Client: An arginine on one of the target's helices meets an aspartate and aromatic rings from a 65-residue minibinder. The target is an Mth938-like domain-containing protein from Methylophaga.

Target sequence: MKLSLEAVSEFNQIHSYDDNNVVIRPQHQDRLDAIETNFILTADTLIRDWAVSDIQQLSAAQVAELQRLDPEVILFATGSGLTVEHQKIAQLFIPHHIGVEFMDLGPACRTFNLLVTEQRKVLLAVCFQSV

Starting binder: MSEKYKKAIEFLAGDITFAKERGFSQSAIDFAIQNFKIYAGFPENFTIEDEKEVIKRAEEIVANQ

Predicted starting complex, target first:
Amino acid sequence: MKLSLEAVSEFNQIHSYDDNNVVIRPQHQDRLDAIETNFILTADTLIRDWAVSDIQQLSAAQVAELQRLDPEVILFATGSGLTVEHQKIAQLFIPHHIGVEFMDLGPACRTFNLLVTEQRKVLLAVCFQSV
Amino acid sequence: MSEKYKKAIEFLAGDITFAKERGFSQSAIDFAIQNFKIYAGFPENFTIEDEKEVIKRAEEIVANQ
């Protein structure tokens, strides 16, 4: 297992982040891509321009989209603690045996890398709060 | 201490805590230790001794939980 974020990896890795973008090293590539729009990331998939503007208001189609990627855990980057609305979203995934976590962007990015290192099927969903 | 130093301690302590709570292997903790400098923004004068101090401080935080 390569441990350095400065090295090419078999899997997508998050290299760095700030409030407005996340920098990804795509699997097998020696380059860094800055992502400035909402996105979904797994160890082998990047979906740019994710059409969700409010994670608290996911549609059935959007839930199915995430489910099709077959994650064992979803990390939603929200910037706040757990709310009643977040709990309702988490409940939509229980019948599918998918764990759900809500956390700030920084912790979400770092946790994504940890889970990929453990070879866990993680999905990161990022919704930047831009208008 | 500088804001990057404080952020590095916070990020590393958080990552170790998460790995331990979820029963992850030592390789996850080693990953966190190797990469916290990248997440925190790498200060020009960040030395090996600063790195050791960040690790020590983060491990103390984890141990006091």
């Amino acid at each position: 297992m390569k441990l350095s974020l400065e090295a090419v990896s078999e899997f997508n890795q998050i290299h760095s982040y700030d409030d407005n973008n996340v920098v990804i090293r795509p699997q097998h590539q020696d380059r860094l891509d800055a992502i400035e729009t909402n996105f979904i990331l797994t160890a082998d998939t990047l979906i740019r321009d994710w059409a969700v503007s409010d994670i608290q208001q996911l549609s059935a189609a959007q839930v199915a989209e995430l489910q099709r990627l077959d994650p064992e855990v979803i990390l939603f980057a929200t910037g706040s603690g757990l709310t009643v609305e977040h709990q309702k979203i988490a409940q939509l995934f229980i019948p599918h045996h998918i764990g759900v976590e809500f956390m700030d962007l920084g912790p979400a990015c770092r946790t994504f890398n940890l889970l990929v290192t453990e070879q866990r099927k993680v999905l990161l969903a990022v919704c930047f709060q831009s208008v | 201490m500088s804001e990057k130093y404080k952020k590095a301690i916070e990020f590393l302590a958080g990552d170790i805590t998460f790995a331990k709570e979820r029963g992850f292997s030592q390789s996850a903790i080693d990953f966190a230790i190797q990469n916290f400098k990248i997440y925190a923004g790498f200060p020009e004068n960040f030395t090996i001794e600063d790195e050791k101090e960040v690790i020590k401080r983060a491990e103390e935080i984890v141990a006091n939980q």

Consultant: The complexes here are computer models, and every outcome drawn from them is a prediction, not a measurement.

Client: The first round changes binder Asp15 to Pro and Phe24 to Trp. Asp15 forms a salt bridge with that arginine, target Arg110, and touches target Leu114. Phe24, in a loop, rests against target Leu114, Leu115 and Glu118.

Consultant: Predicted binding is greatly reduced, and the binder has no reliable placement. Proline removes the charge and may distort the first helix, while tryptophan may be too bulky. The starting sequence remains the working design.

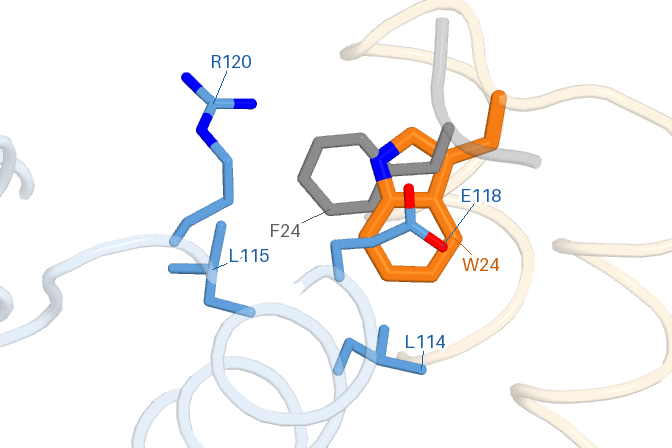
Phe24 to Trp, overlaid on the earlier pose, with the old side chain gray, the new one orange, and target Leu114, Leu115 and Glu118 blue. Only one of the repeated predictions is pictured each time, with dashes for its possible hydrogen bonds; only those that persist from model to model count as bonds in the text.

Client: What about Phe24 to Ile alone, at that same leucine patch?

Consultant: Predicted binding falls sharply, leaving the complex uncertain. Isoleucine is still hydrophobic, but it is shorter and branches beside the backbone, so it probably cannot cover the patch as the ring does.

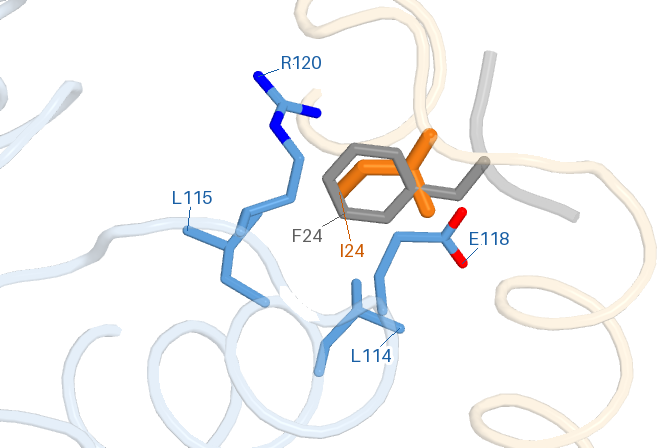
Phe24 to Ile beside target Leu114, Leu115 and Glu118.

Client: And Phe24 to Val, facing those same leucines?

Consultant: Again predicted binding is greatly reduced, with no dependable arrangement. Valine is similarly branched and smaller still, suggesting that this position needs reach as well as hydrophobicity.

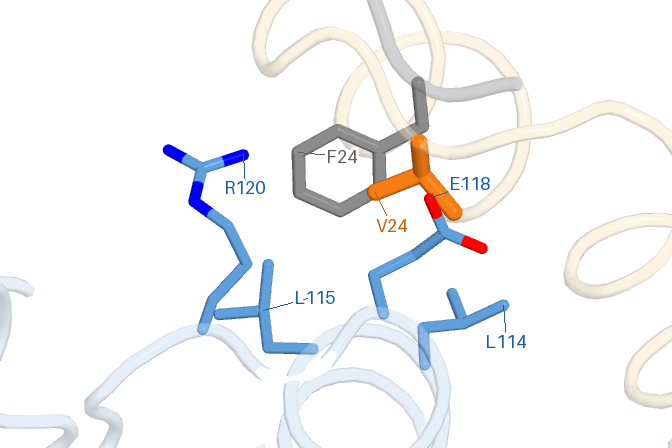
Phe24 to Val near target Leu114, Leu115 and Glu118.

Client: Its loop neighbor Ser25 hydrogen-bonds to target Glu118 through both backbone and side chain. How does Ser25 to Tyr fare?

Consultant: Predicted binding drops steeply, and the models cannot place the binder with confidence. Serine's small hydroxyl probably lets the target's carboxylate nestle against the loop, whereas tyrosine holds its hydroxyl too far out.

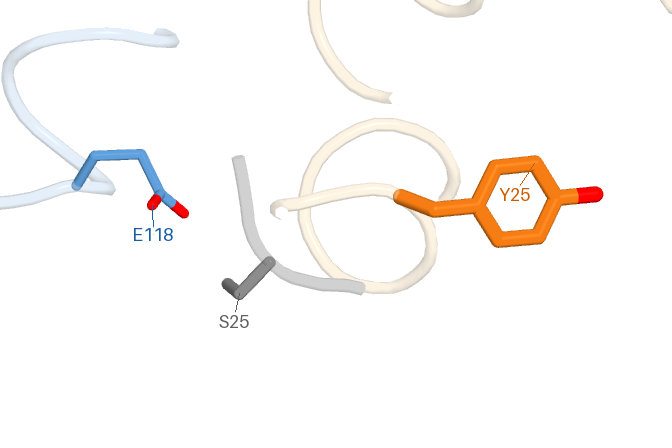
Ser25 to Tyr, overlaid on the earlier pose, with target Glu118.

Client: Next come Phe18 to Asn and Ser27 to Arg. Phe18, on the first helix, lies against target Thr111. Ser27, on the second, only grazes target Thr117 and Glu118.

Consultant: Predicted binding is greatly improved, and both mutations enter the working design. Asn18 hydrogen-bonds to target Thr111 and touches target Leu114. Arg27 lies along target Thr117 and hydrogen-bonds to its backbone, while binder Asn35 gains contact with target Ser4. Polar partners plausibly suit these threonines, though neither mutation can be credited separately.

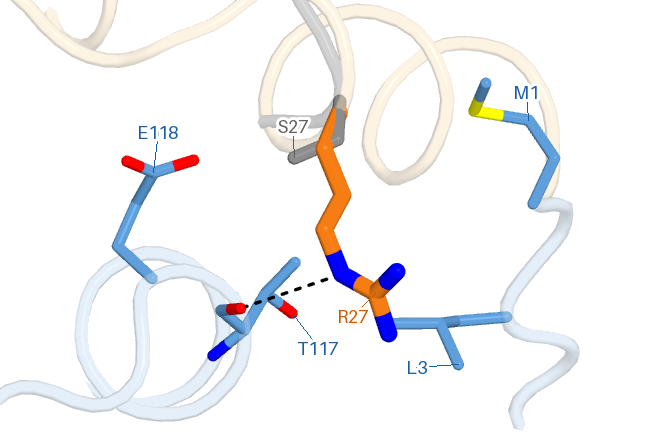
Ser27 to Arg with target Leu3, Thr117 and Glu118.

Client: Phe11, on the binder's first helix, leans on target Arg110. What does Phe11 to Ile do?

Consultant: It improves predicted binding and is carried forward. Ile11 still touches that arginine, and binder Phe31 picks up target Leu114, but Ser25 loses its hydrogen bonds to target Glu118. A compact side chain may fit more easily here, although the contacts do not clearly explain the gain.

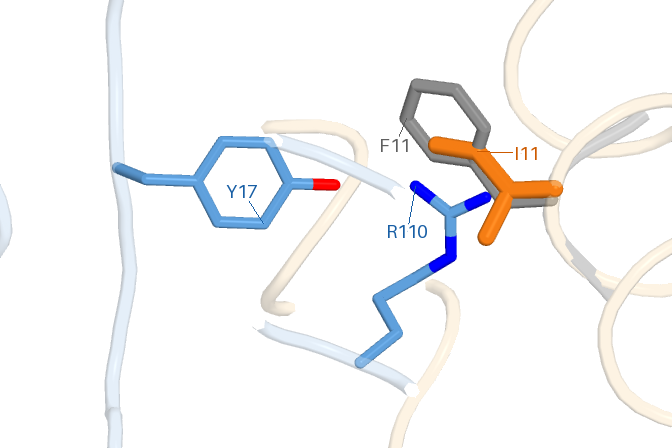
Phe11 to Ile beside target Tyr17 and Arg110.

Client: Phe31, on the second helix, now touches target Leu3, Leu5, Asn113, Leu114 and Thr117. What happens with Phe31 to Tyr?

Consultant: Predicted binding is essentially unchanged, so the working design keeps phenylalanine. Tyrosine retains those contacts except target Leu5, and its hydroxyl appears to find no partner.

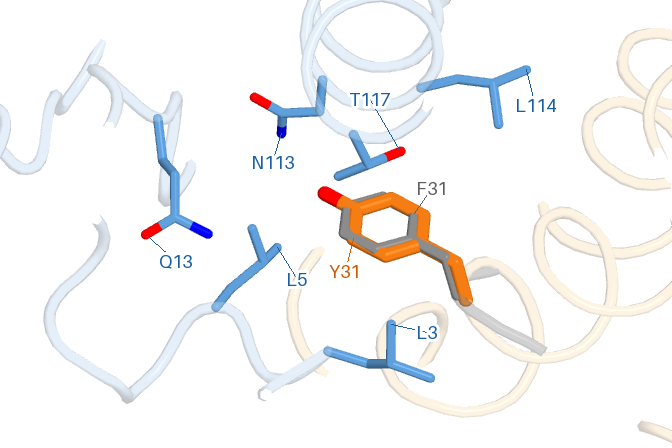
Phe31 to Tyr among target Leu3, Leu5, Asn113, Leu114 and Thr117.

Client: The next round pairs Tyr5 to Val with Ile38 to Asn. Binder Tyr5, in the first helix, has no lasting target contact. Ile38, in the second, touches target Leu5, Glu6 and His15.

Consultant: Predicted binding is improved, and the working design takes both. Val5 likewise makes no lasting contact, while Asn38 touches target His15 and hydrogen-bonds to it. Ser25 regains its bonds to target Glu118, and Phe31 trades target Leu3, Leu5 and Leu114 for Gln13. An amide partner for the histidine is a plausible explanation, but Val5 could contribute indirectly.

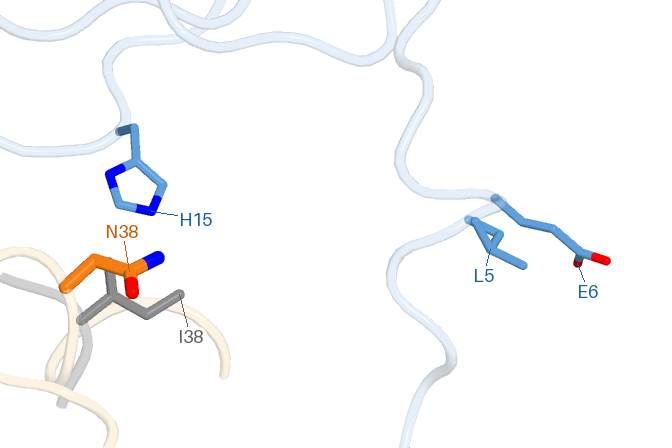
Ile38 to Asn with target Leu5, Glu6 and His15.

Client: How about Ile11 to Leu with Tyr39 to Trp? Both old residues touch target Arg110. Tyr39, on the second helix, also meets target Tyr17 and hydrogen-bonds to target Asn113.

Consultant: The pair greatly reduces predicted binding. Both new residues still touch the arginine. Trp39 makes a backbone hydrogen bond to target Tyr17 and contacts target Asn113 without hydrogen-bonding to it. Binder Asn38 also loses its bond to target His15, and Asn18 its contact with target Leu114. The larger ring may unsettle its neighbors, though leucine may share the blame.

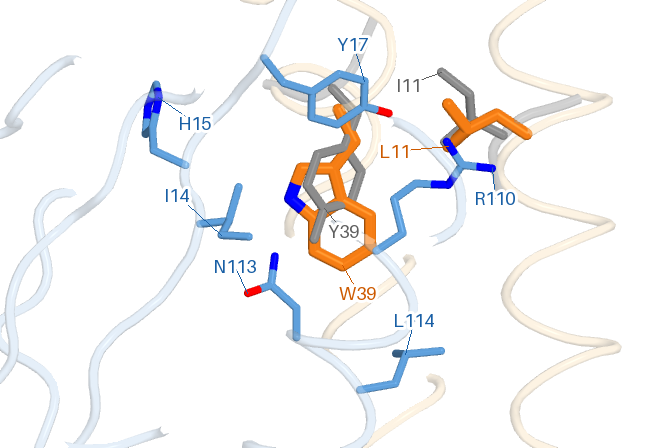
Tyr39 to Trp and Ile11 to Leu near target His15, Tyr17, Arg110 and Asn113.

Client: Then Asp15 to Ser with Tyr39 to Phe, at the salt bridge to target Arg110 and the hydrogen bond to target Asn113?

Consultant: Predicted binding is much reduced, and no trustworthy complex emerges. Serine lacks the charge and phenylalanine the hydroxyl for those interactions. This round alone cannot say which matters more.

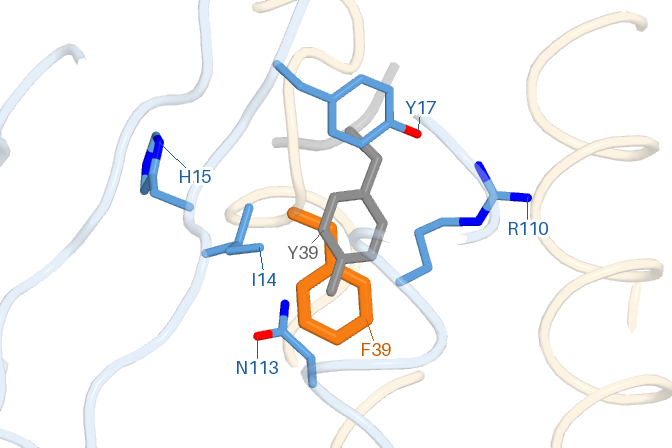
Tyr39 to Phe, overlaid on the earlier pose, with target Tyr17, Arg110 and Asn113.

Client: In the working design, Arg27 touches target Thr117, and Phe31 touches target Gln13 and Asn113. What of Arg27 to Met with Phe31 to Trp?

Consultant: There is a large reduction in predicted binding, with the binder's position unresolved. Tryptophan may crowd a space that accepts phenylalanine or tyrosine, or the loss of arginine's polar tip may be costly.

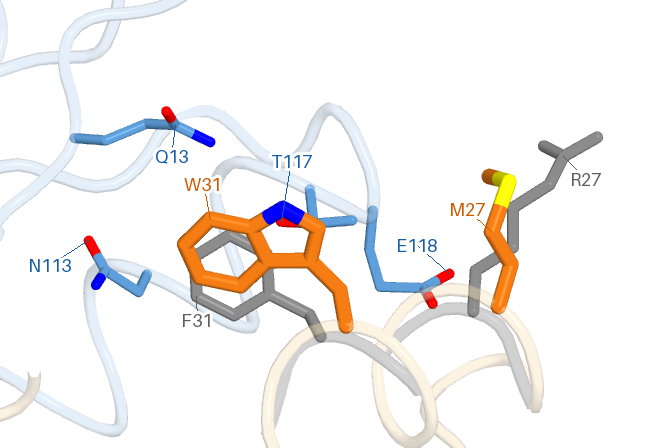
Phe31 to Trp and Arg27 to Met beside target Gln13, Asn113 and Thr117.

Client: And Asp15 to Glu by itself, where the aspartate pairs with target Arg110?

Consultant: Predicted binding is greatly reduced even though the charge is kept, and the modeled placement is unreliable. Glutamate's extra methylene probably puts the carboxylate out of position, implying that this salt bridge depends on geometry.

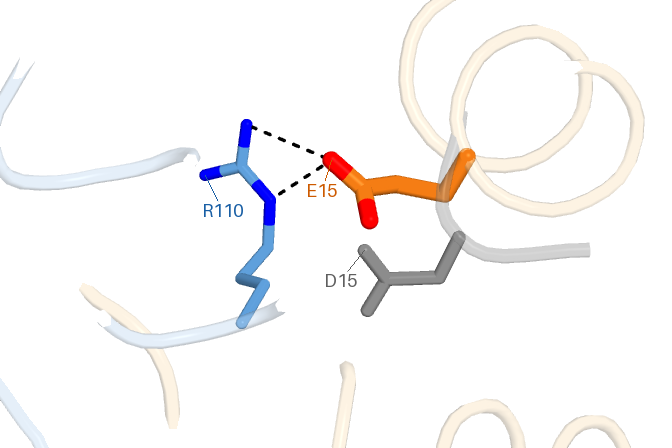
Asp15 to Glu facing target Arg110.

Client: Another round combines Asn38 to Glu and Tyr39 to Ile. The old residues hydrogen-bond to target His15 and Asn113, respectively.

Consultant: Predicted binding falls a long way. Glu38 only brushes the histidine, and Ile39 touches target Ile14, Tyr17 and Arg110 without the hydrogen bond. The binder shifts, bringing its Ala19 against target Leu114 and breaking Ser25's bonds to target Glu118. Changes at this end of the helix seem able to disturb the distant loop.

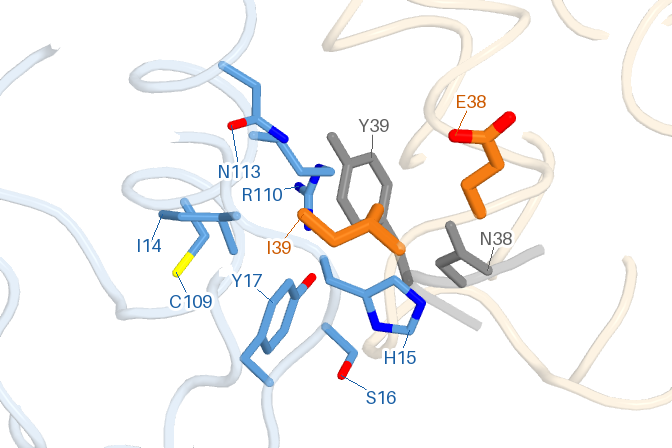
Tyr39 to Ile and Asn38 to Glu among target Ile14, His15, Tyr17 and Arg110.

Client: What about Ser25 to Asp with Arg27 to Leu? The serine bonds to target Glu118, and the arginine rests on target Thr117.

Consultant: These mutations sharply reduce predicted binding and yield no convincing complex. Aspartate would put a negative charge beside the target's glutamate just as a nearby positive charge disappears, so repulsion is a reasonable guess.

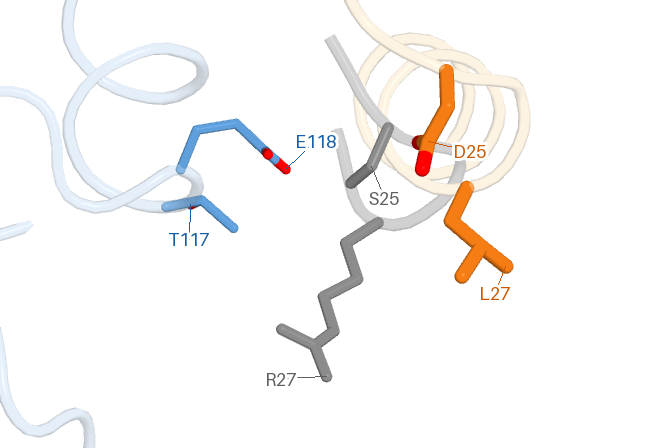
Arg27 to Leu and Ser25 to Asp with target Thr117 and Glu118.

Client: Next is Phe24 to Val with Tyr39 to Pro. One ring covers target Leu114, Leu115 and Glu118, and the other meets target Tyr17, Arg110 and Asn113.

Consultant: Predicted binding is heavily reduced. The binder shifts, Val24 misses target Leu115, Pro39 holds no lasting contact, and Phe31 leaves target Gln13 and Asn113. Valine was already unfavorable alone, and proline probably adds to the damage by removing a ring and straining the helix.

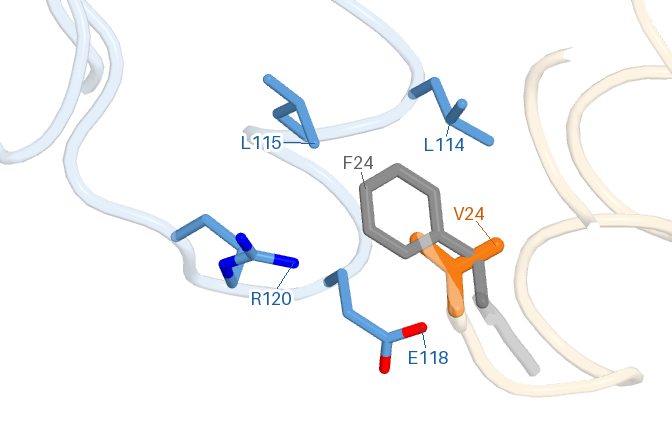
Phe24 to Val alongside target Leu114, Leu115 and Glu118.

Client: Arg22, on the binder's first helix, forms a salt bridge with target Glu101, while Arg27 contacts target Thr117. How do Arg22 to Glu and Arg27 to His fare together?

Consultant: Predicted binding is far lower, with no well-defined placement. The charge reversal likely sets one glutamate against another, though the shorter histidine could also contribute.

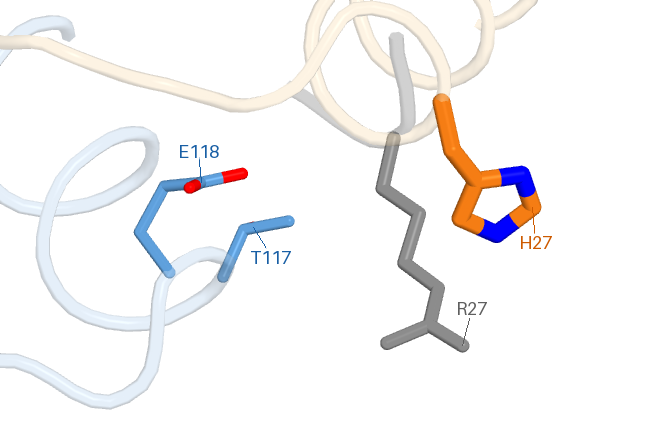
Arg27 to His, overlaid on the earlier pose, with target Thr117 and Glu118.

Client: And Phe24 to Met with Tyr39 to Phe? That changes the ring on the target's leucine patch and the ring hydrogen-bonded to target Asn113.

Consultant: This leaves predicted binding about unchanged, and the working design stays as it is. Met24 reaches target Leu114, Leu115 and Glu118, probably because it is long and flexible. Phe39 lacks the hydrogen bond but touches target Leu5, Ser16, Tyr17 and Arg110, while binder Arg27 and Phe31 gain contact with target Leu3. The hydroxyl looks dispensable here, which points toward Asp15 to Ser as the likelier problem in the earlier pairing.

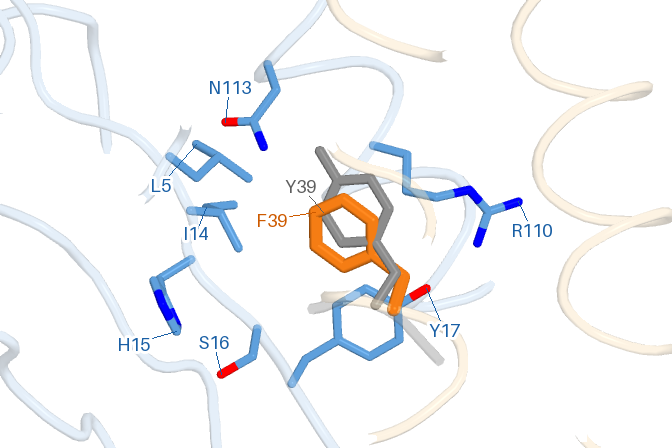
Tyr39 to Phe among target Leu5, Ser16, Tyr17, Arg110 and Asn113.

Client: Which design ranks highest overall?

Consultant: The one carrying Tyr5 to Val, Phe11 to Ile, Phe18 to Asn, Ser27 to Arg and Ile38 to Asn. Its interface is confidently modeled, and predicted binding is greatly improved over the start.

Its sequence is: MSEKVKKAIEILAGDITNAKERGFSQRAIDFAIQNFKNYAGFPENFTIEDEKEVIKRAEEIVANQ

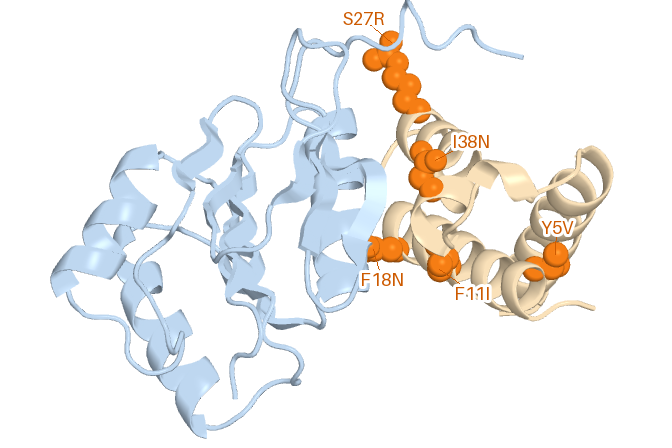
The whole final complex, with the target pale blue, the binder pale orange, and side chains that differ from the start as orange spheres.

Client: So what does this target want from a binder?

Consultant: Around target Arg110, the predictions favor aspartate at binder position 15, isoleucine over phenylalanine at 11, and tyrosine or perhaps phenylalanine at 39. In the binder's loop, they favor a hydrophobic side chain at 24 that reaches target Leu114 and Leu115, as phenylalanine and methionine do, and a small serine at 25 for target Glu118. Phenylalanine and tyrosine serve about equally at binder position 31.

On the weaker evidence of paired mutations, they also favor binder Asn18 for target Thr111, Asn38 for target His15, Arg27 for target Thr117 and Arg22 for target Glu101.

The clearest things to avoid in the binder are glutamate at 15, isoleucine or valine at 24, and tyrosine at 25. Proline in the helices, tryptophan at the aromatic positions and acids facing the target's glutamates also look unfavorable, though each appears only alongside another mutation.